Target, a GCN5 family acetyltransferase from Bacillota: MNMTPFPELETKRLLLKEIRQSDSQDIFHIFSSDEVTKFYDVESFKNMKQAEALIQRWNERFENGQVIRWGIALKSDGRVIGTCGFHGWLKQHHKAAMGYELAPEFWQQGYMTEVAQEIVEYGFNNLELNRIEAFVEPENTGSRELLKKIGFSEEGILKENYYWKDRFVDNVIYAFLKKEYV

Starting minibinder, 93 residues: MRRRREEDDGLTPEQRNKIANIIEDFLEQRGIYSPQIAVLLTELYGSVLLRLLAIVESESEDALAEVLRVMREAKAELDAEEEEEEEEEEAEQ

This is the structural model for those sequences.
Amino acid sequence: MNMTPFPELETKRLLLKEIRQSDSQDIFHIFSSDEVTKFYDVESFKNMKQAEALIQRWNERFENGQVIRWGIALKSDGRVIGTCGFHGWLKQHHKAAMGYELAPEFWQQGYMTEVAQEIVEYGFNNLELNRIEAFVEPENTGSRELLKKIGFSEEGILKENYYWKDRFVDNVIYAFLKKEYV
Amino acid sequence: MRRRREEDDGLTPEQRNKIANIIEDFLEQRGIYSPQIAVLLTELYGSVLLRLLAIVESESEDALAEVLRVMREAKAELDAEEEEEEEEEEAEQ
Repeated sequence: MNMTPFPELETKRLLLKEIRQSDSQDIFHIFSSDEVTKFYDVESFKNMKQAEALIQRWNERFENGQVIRWGIALKSDGRVIGTCGFHGWLKQHHKAAMGYELAPEFWQQGYMTEVAQEIVEYGFNNLELNRIEAFVEPENTGSRELLKKIGFSEEGILKENYYWKDRFVDNVIYAFLKKEYV
Repeated sequence: MRRRREEDDGLTPEQRNKIANIIEDFLEQRGIYSPQIAVLLTELYGSVLLRLLAIVESESEDALAEVLRVMREAKAELDAEEEEEEEEEEAEQ
């Protein structure tokens, strides 16, 4: 059960770091944005305690080997501008789902492509994943374009996959297999 | 009064975390993950957590829908309690 130290990663412009309570103001900024939380179908964060609780949940689940969630930090000033990682991890099946968020002011600057390529490589090479999934609402065209750009294939639509807040929600399922990577 | 949502309702903090982990894994394996849901699970009464656990463990075809419904109802109740507390504080002024 004892895990190696948190696996921090680097890209050209970014540090992918362990998220700590000292990052809670940056986490609050990210998740208090309605644009960031648009497809979660829940309210954005209203106070710092919510950010603190989220960080605690991520850290506990990392220690239990269930989740890994990186903070996306700018090398230039150390600000955490987003998060990314793997969850829904089924180790016996060598698969996990990839998730990510970025504060809106940092969209469309190639940051998320840079991050996604790095963590996909980490997932295949270091986490022994064979299959990386992503579940995206059909209307989230930005995420769908990103996934296709980095090498995911659309496998289909899970029509009315679940019922939430008085509507049936569709998911488009994307996957990237290790044999397709390099 | 402000501790009522967090008060011991038969579960230790360790038990609460274990149940929350099970519920989060259940949702995530079905393509549902949300920072707000993770936070909500830390705020729920133990009776609600136990109810959610029972639904997950039932392996019912409707388990996902029931989990989401129970969580929504619990969130609405918590929000209503917060509004009452805020109104009482304002009325004291």

The site had a charged side and a largely nonpolar one. Binder helix 1 lay against target R57, E60, R61 and Q66, while helix 2 met target F31, Y40, V42, F45 and L54. The loop between these helices reached target H87 and Y162, and helix 4 rested on target Y162 and W164. All structures and binding outcomes here were computed, not measured. Each variant was built on the template, meaning the best design up to that point.

The variant with Q to F at position 36 showed improved predicted binding. In helix 2, the glutamine had touched target V42 and F45 and hydrogen-bonded to the E43 backbone. Phenylalanine gave up that bond but kept the packing and extended it to target T37, Y40 and S44, while binder A38 gained contact with target R57. Broader coverage of this partly aromatic surface probably outweighed the lost bond. This became the template.

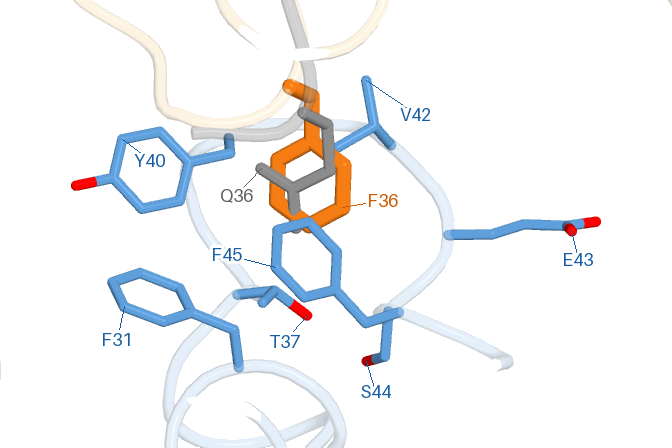
Q to F at position 36, with the old side chain gray, the new one orange and target residues, including Y40, V42 and F45, blue. The close-ups each come from a single predicted structure, whose polar contacts are dashed; only those that persist from model to model count as bonds in the text.

For N to S at position 17, the direction of predicted binding was upward. The asparagine in helix 1 had both hydrogen-bonded to target E60 and leaned against it, whereas serine kept only the bond. A smaller donor may have fitted more easily, though the contacts did not clearly explain the gain. The replacement was carried forward.

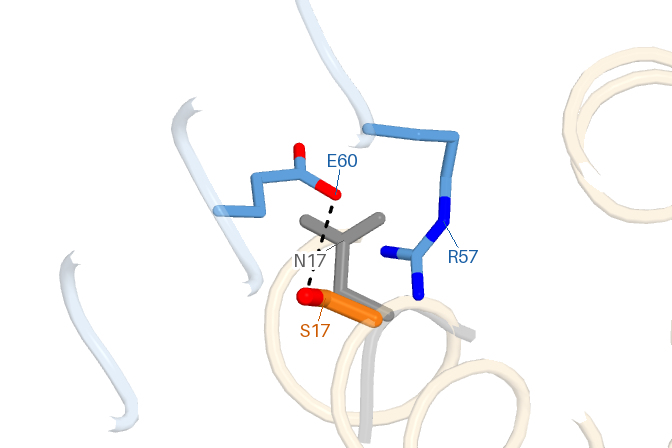
N to S at position 17, beside target R57 and E60.

When Y to L was made at position 33, predicted binding went down. The loop tyrosine had hydrogen-bonded to target W58 and lain against R69 and H87. Leucine retained only H87, suggesting that the reach of the ring and its hydroxyl were useful here. The template kept Y33.

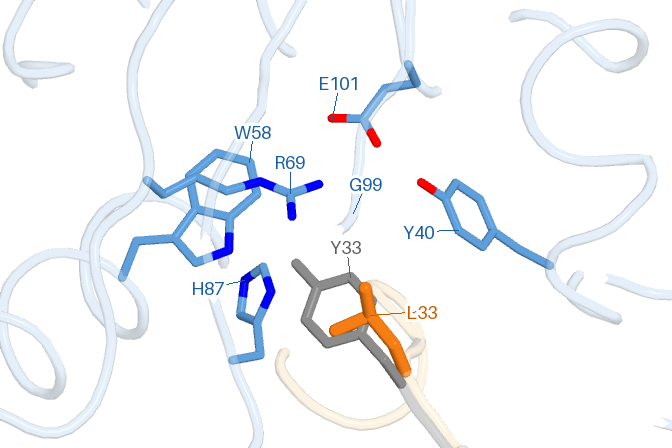
Y to L at position 33, among target W58, R69 and H87.

F to K at position 36 was flagged as lowering predicted affinity. Lysine behaved much like the original glutamine, touching target V42 and F45 and bonding to the E43 backbone, but missing T37, Y40 and S44. Again, the wider packing of the ring seemed worth more than that bond. Binder F36 stayed.

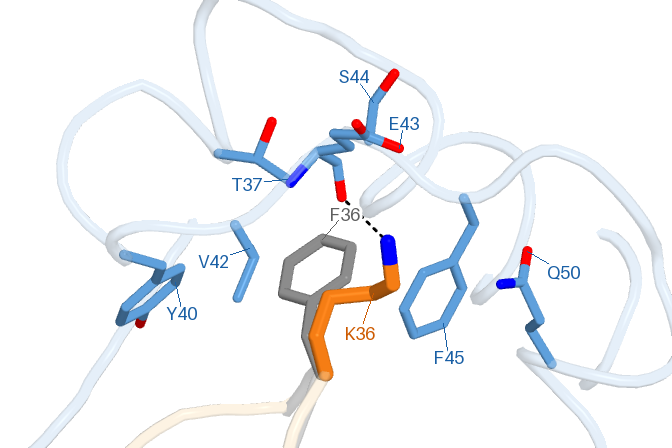
F to K at position 36, with target Y40, V42, E43 and F45.

With E to A at position 28, modelled engagement of the target persisted about unchanged. The glutamate in helix 1 had formed a salt bridge with target R61, packed against H87 and hydrogen-bonded to the G88 backbone. Alanine only grazed H87 and G88. A new hydrogen bond from binder N21 to target R61 may have offset part of the loss. The replacement was not kept.

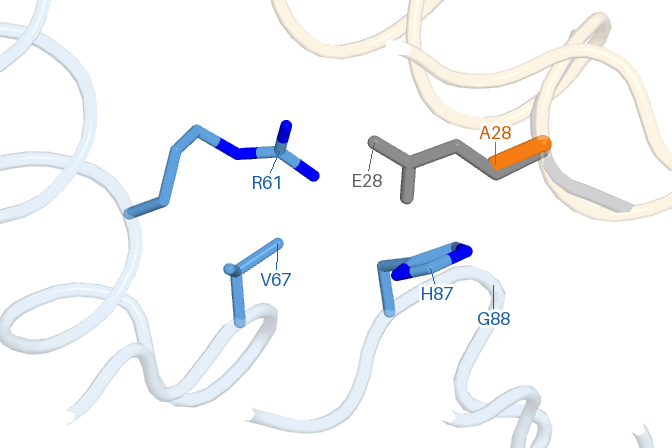
E to A at position 28, near target R61, H87 and G88.

The variant with A to S at position 38 showed essentially unchanged predicted binding. Either side chain in helix 2 rested against target R57, and the added hydroxyl found no hydrogen-bond partner on the target. The template retained alanine.

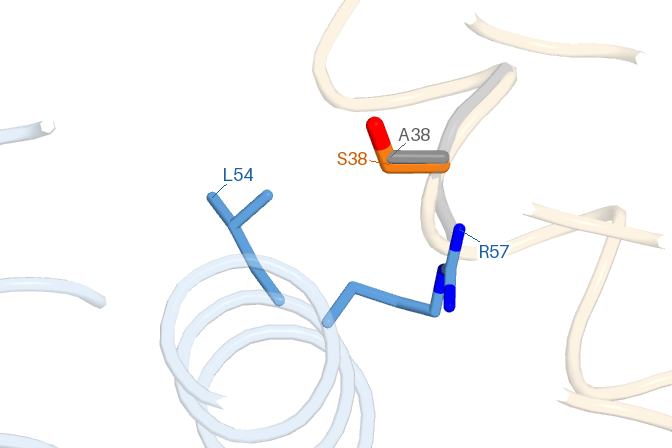
A to S at position 38, beside target L54 and R57.

For M to W at position 71, predicted binding moved sharply downward. The methionine in helix 4 had lain against target W164, but the variant could not be placed reliably on the target. A rigid indole may have been too bulky for a space that suited a flexible chain, although there were no dependable contacts to confirm this. Binder M71 stayed.

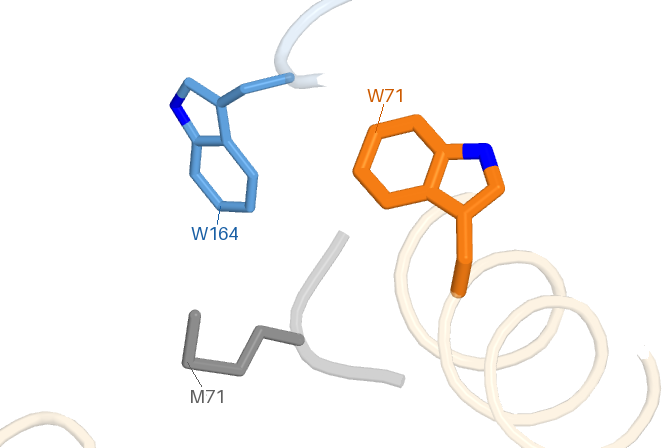
M to W at position 71, with the variant laid onto the template's pose beside target W164.

When N to D was made at position 21, predicted binding stayed about level. The asparagine in helix 1 had hydrogen-bonded to target R57 and Q66 and touched R61. Aspartate formed a salt bridge with R57 and a hydrogen bond to target N64, while still touching Q66. One polar network apparently substituted for another of similar value, and the template was left alone.

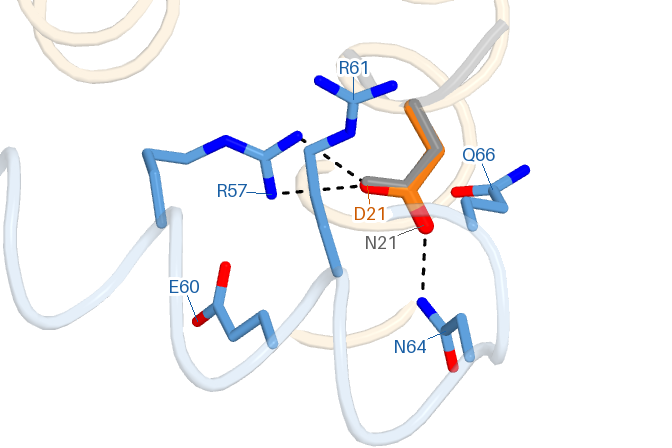
N to D at position 21, among target R57, R61, N64 and Q66.

V to T at position 39 was flagged for a large fall in predicted affinity. The valine in helix 2 had nestled among target F45, Q50, A53 and L54, and threonine lost F45 and L54. The two side chains are close in size, so the likely cost was putting a hydroxyl where a methyl had met nonpolar neighbours. Valine was retained.

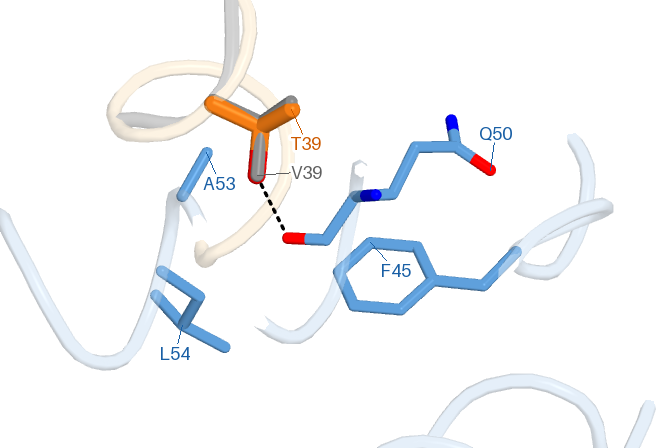
V to T at position 39, among target F45, Q50, A53 and L54.

Computed engagement held roughly steady with D to E at position 25. The longer acid in helix 1 kept the hydrogen bond and packing with target Q66 but lost the salt bridge to R61. That bridge may have been dispensable because binder E24 and E28 also paired with the same arginine. The template kept D25.

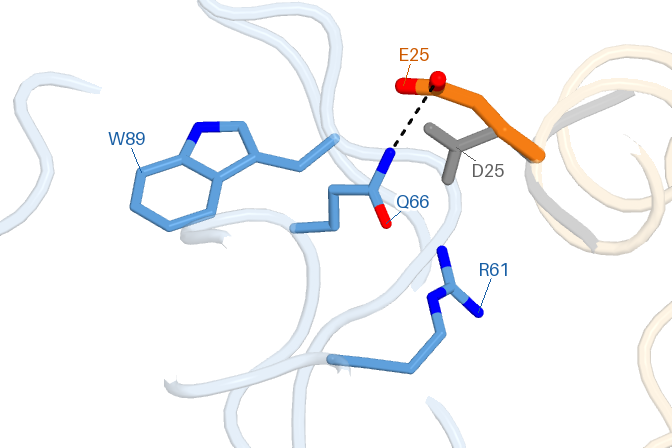
D to E at position 25, near target R61, Q66 and W89.

The variant with T to W at position 42 showed reduced predicted binding. The threonine in helix 2 had contacted target A53 and R57. Tryptophan touched only A53, and binder V39 lost its own contact with that alanine. The large ring may have disturbed the close fit of the helix, and the variant was set aside.

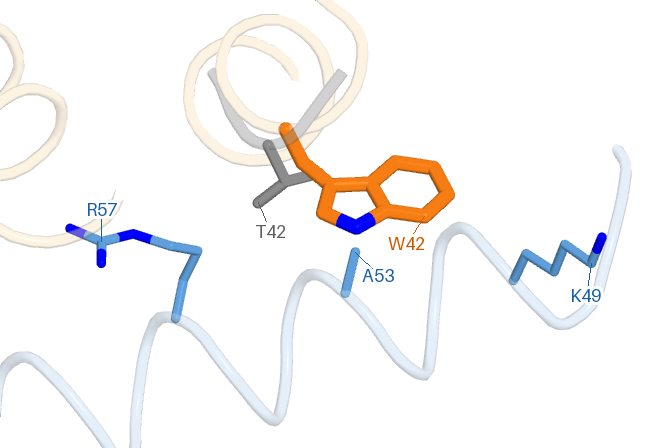
T to W at position 42, with target K49, A53 and R57.

For P to L at position 35, predicted binding had no clear direction. At the start of helix 2, leucine kept proline's contacts with target F31 and Y40, exchanged L54 for V42 and made a backbone hydrogen bond to D41. The binder also shifted, gaining a bond from its S34 to target D41 and losing that from its S17 to target E60. Gains and losses seemed to cancel, and proline stayed.

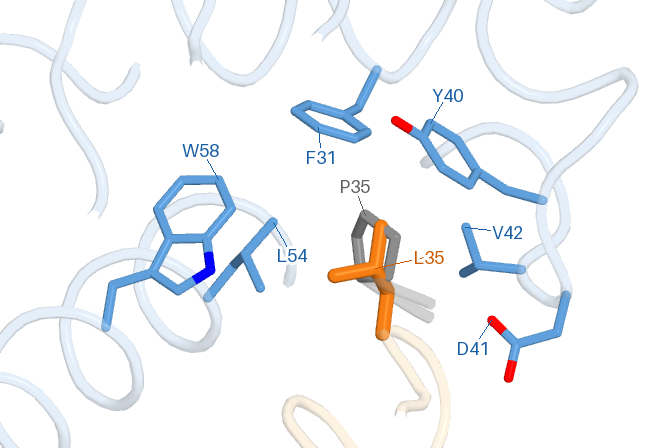
P to L at position 35, among target F31, Y40, D41, V42 and L54.

When E to D was made at position 24, predicted binding fell. Both acids in helix 1 formed salt bridges with target R57 and R61, so the direct contacts did not explain it. Elsewhere, binder D25 lost packing with target Q66, and binder A38 with target R57. The shorter chain perhaps held its bridges at the expense of the surrounding fit. Glutamate was retained.

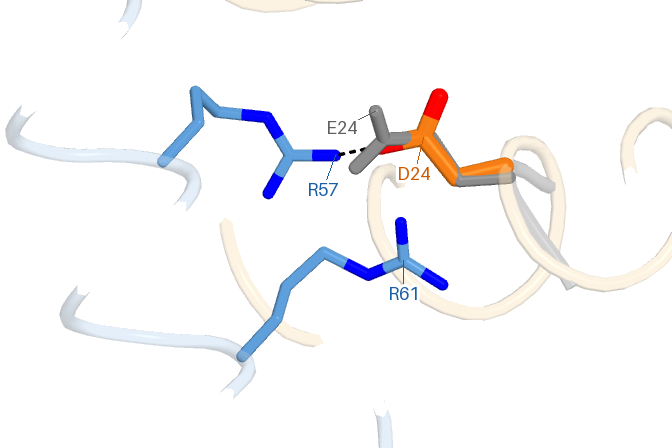
E to D at position 24, with target R57 and R61.

E to L at position 28 was flagged for a steep drop in predicted affinity. Leucine lay against target H87 and G88 without the R61 salt bridge or the G88 backbone bond, and binder Q29 lost target L90. Alanine had lacked the same bonds with little effect, so their absence alone was an unlikely cause. Branched, nonpolar bulk beside polar groups was a more plausible one. The template kept E28.

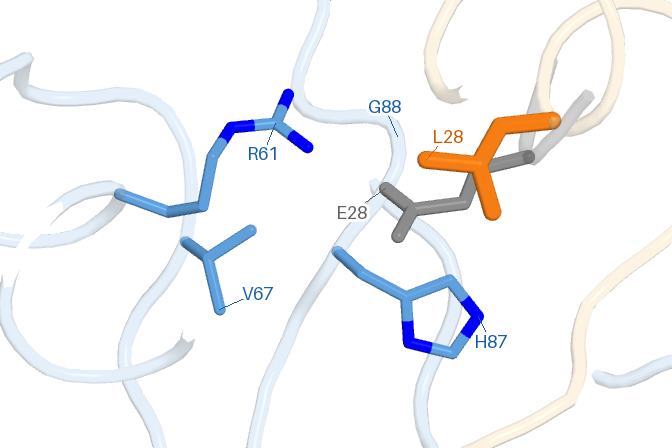
E to L at position 28, near target R61, V67, H87 and G88.

Modelled engagement waned greatly with T to I at position 42. Where threonine had fitted against target A53 and R57, the isoleucine variant gave no trustworthy arrangement to inspect. Together with the tryptophan result, this suggested a need for small size, a hydroxyl or both. Threonine stayed.

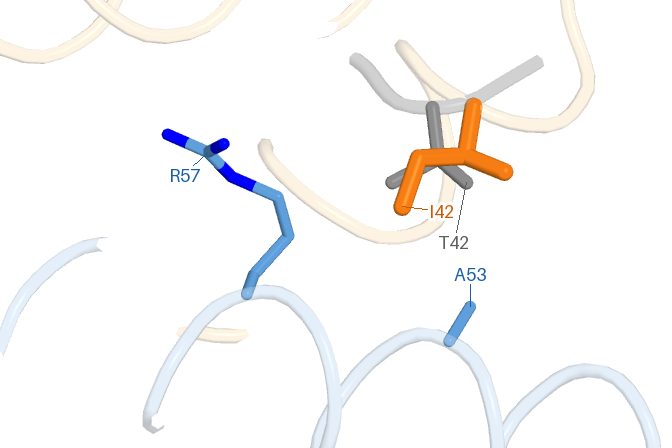
T to I at position 42, with target A53 and R57.

The variant with G to D at position 31 showed little change in predicted binding. The loop glycine had only brushed target F135 and N171. Aspartate packed against F135 but brought its negative charge near target E133, and binder D25 lost its bonds to target R61 and Q66. The added packing may have balanced these costs. It was not carried forward.

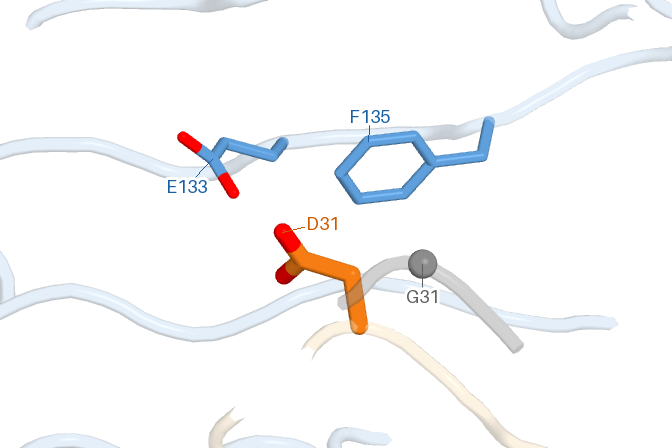
G to D at position 31, beside target E133 and F135.

For I to V at position 32, predicted binding moved upward. Both loop residues touched target Y162, and the differences appeared in their neighbours. Binder Y33 switched its hydrogen bond from target W58 to R69, binder P35 gained target F45, and binder F36 lost target T37 and Y40. The smaller side chain may have let the loop settle more favorably. This became the template.

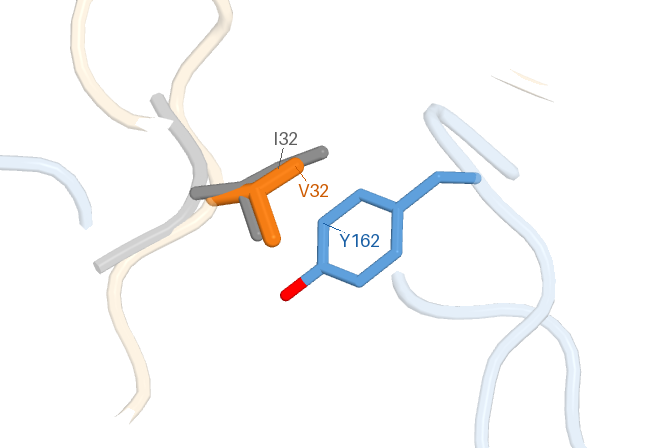
I to V at position 32, beside target Y162.

When N to D at position 21 was made on this new template, predicted binding stayed about the same. The asparagine now bonded only to target R57. Aspartate again made a salt bridge there, bonded to target N64 and touched Q66. These extra contacts brought no clear benefit, possibly because a charged group costs more to withdraw from water. Asparagine was retained.

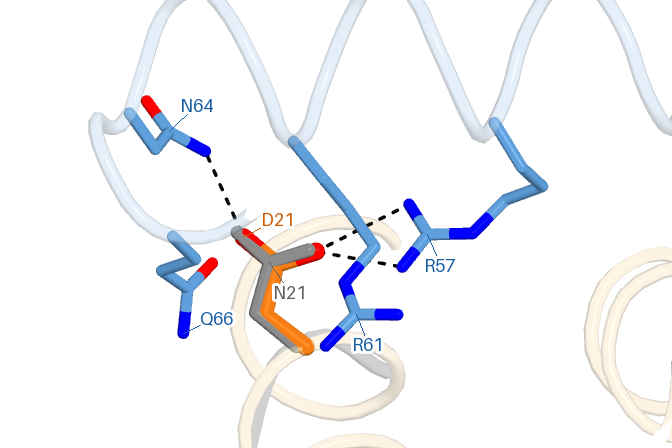
N to D at position 21, with target R57, N64 and Q66.

The best design combined Q to F at position 36, N to S at position 17 and I to V at position 32, and its predicted binding was far better than that of the start, with a confidently modelled interface.

Final sequence: MRRRREEDDGLTPEQRSKIANIIEDFLEQRGVYSPFIAVLLTELYGSVLLRLLAIVESESEDALAEVLRVMREAKAELDAEEEEEEEEEEAEQ

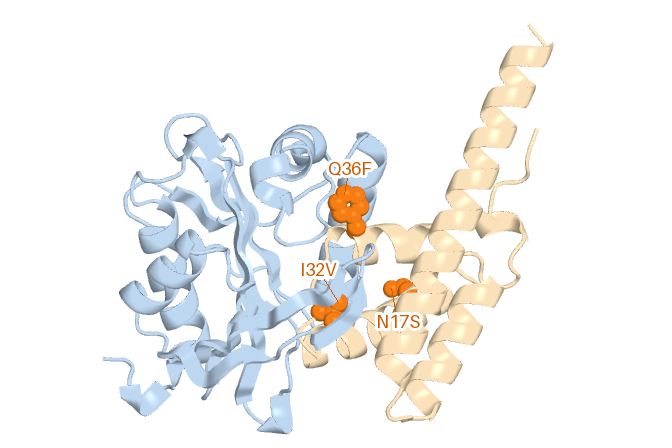
The whole final complex, with the target pale blue, the binder pale orange and the side chains that differ from the start as orange spheres.

Overall, the predictions favored close, largely nonpolar packing by binder helix 2. Position 39 called for a nonpolar side chain such as valine against target F45 and L54, and position 42 for compact threonine beside target A53 and R57. Phenylalanine outperformed glutamine and lysine at position 36, although its contacts varied and lay with target D41 in the final model. In the loop, valine at 32 suited target Y162, and tyrosine at 33 suited target R69 and H87. In helix 4, methionine at 71 suited target W164.

On helix 1, the predictions favored polar side chains of suitable length, with serine at 17 for target E60 and glutamate at 24 for target R57 and R61. Binder positions 21, 25, 31, 35 and 38 tolerated the replacements tried, and 28 accepted glutamate or alanine. The predictions argued most strongly against a hydroxyl at 39, leucine at 28, isoleucine at 42 and tryptophan at 71, and also against tryptophan at 42, a shorter acid at 24 and giving up the aromatic ring at 33 or 36.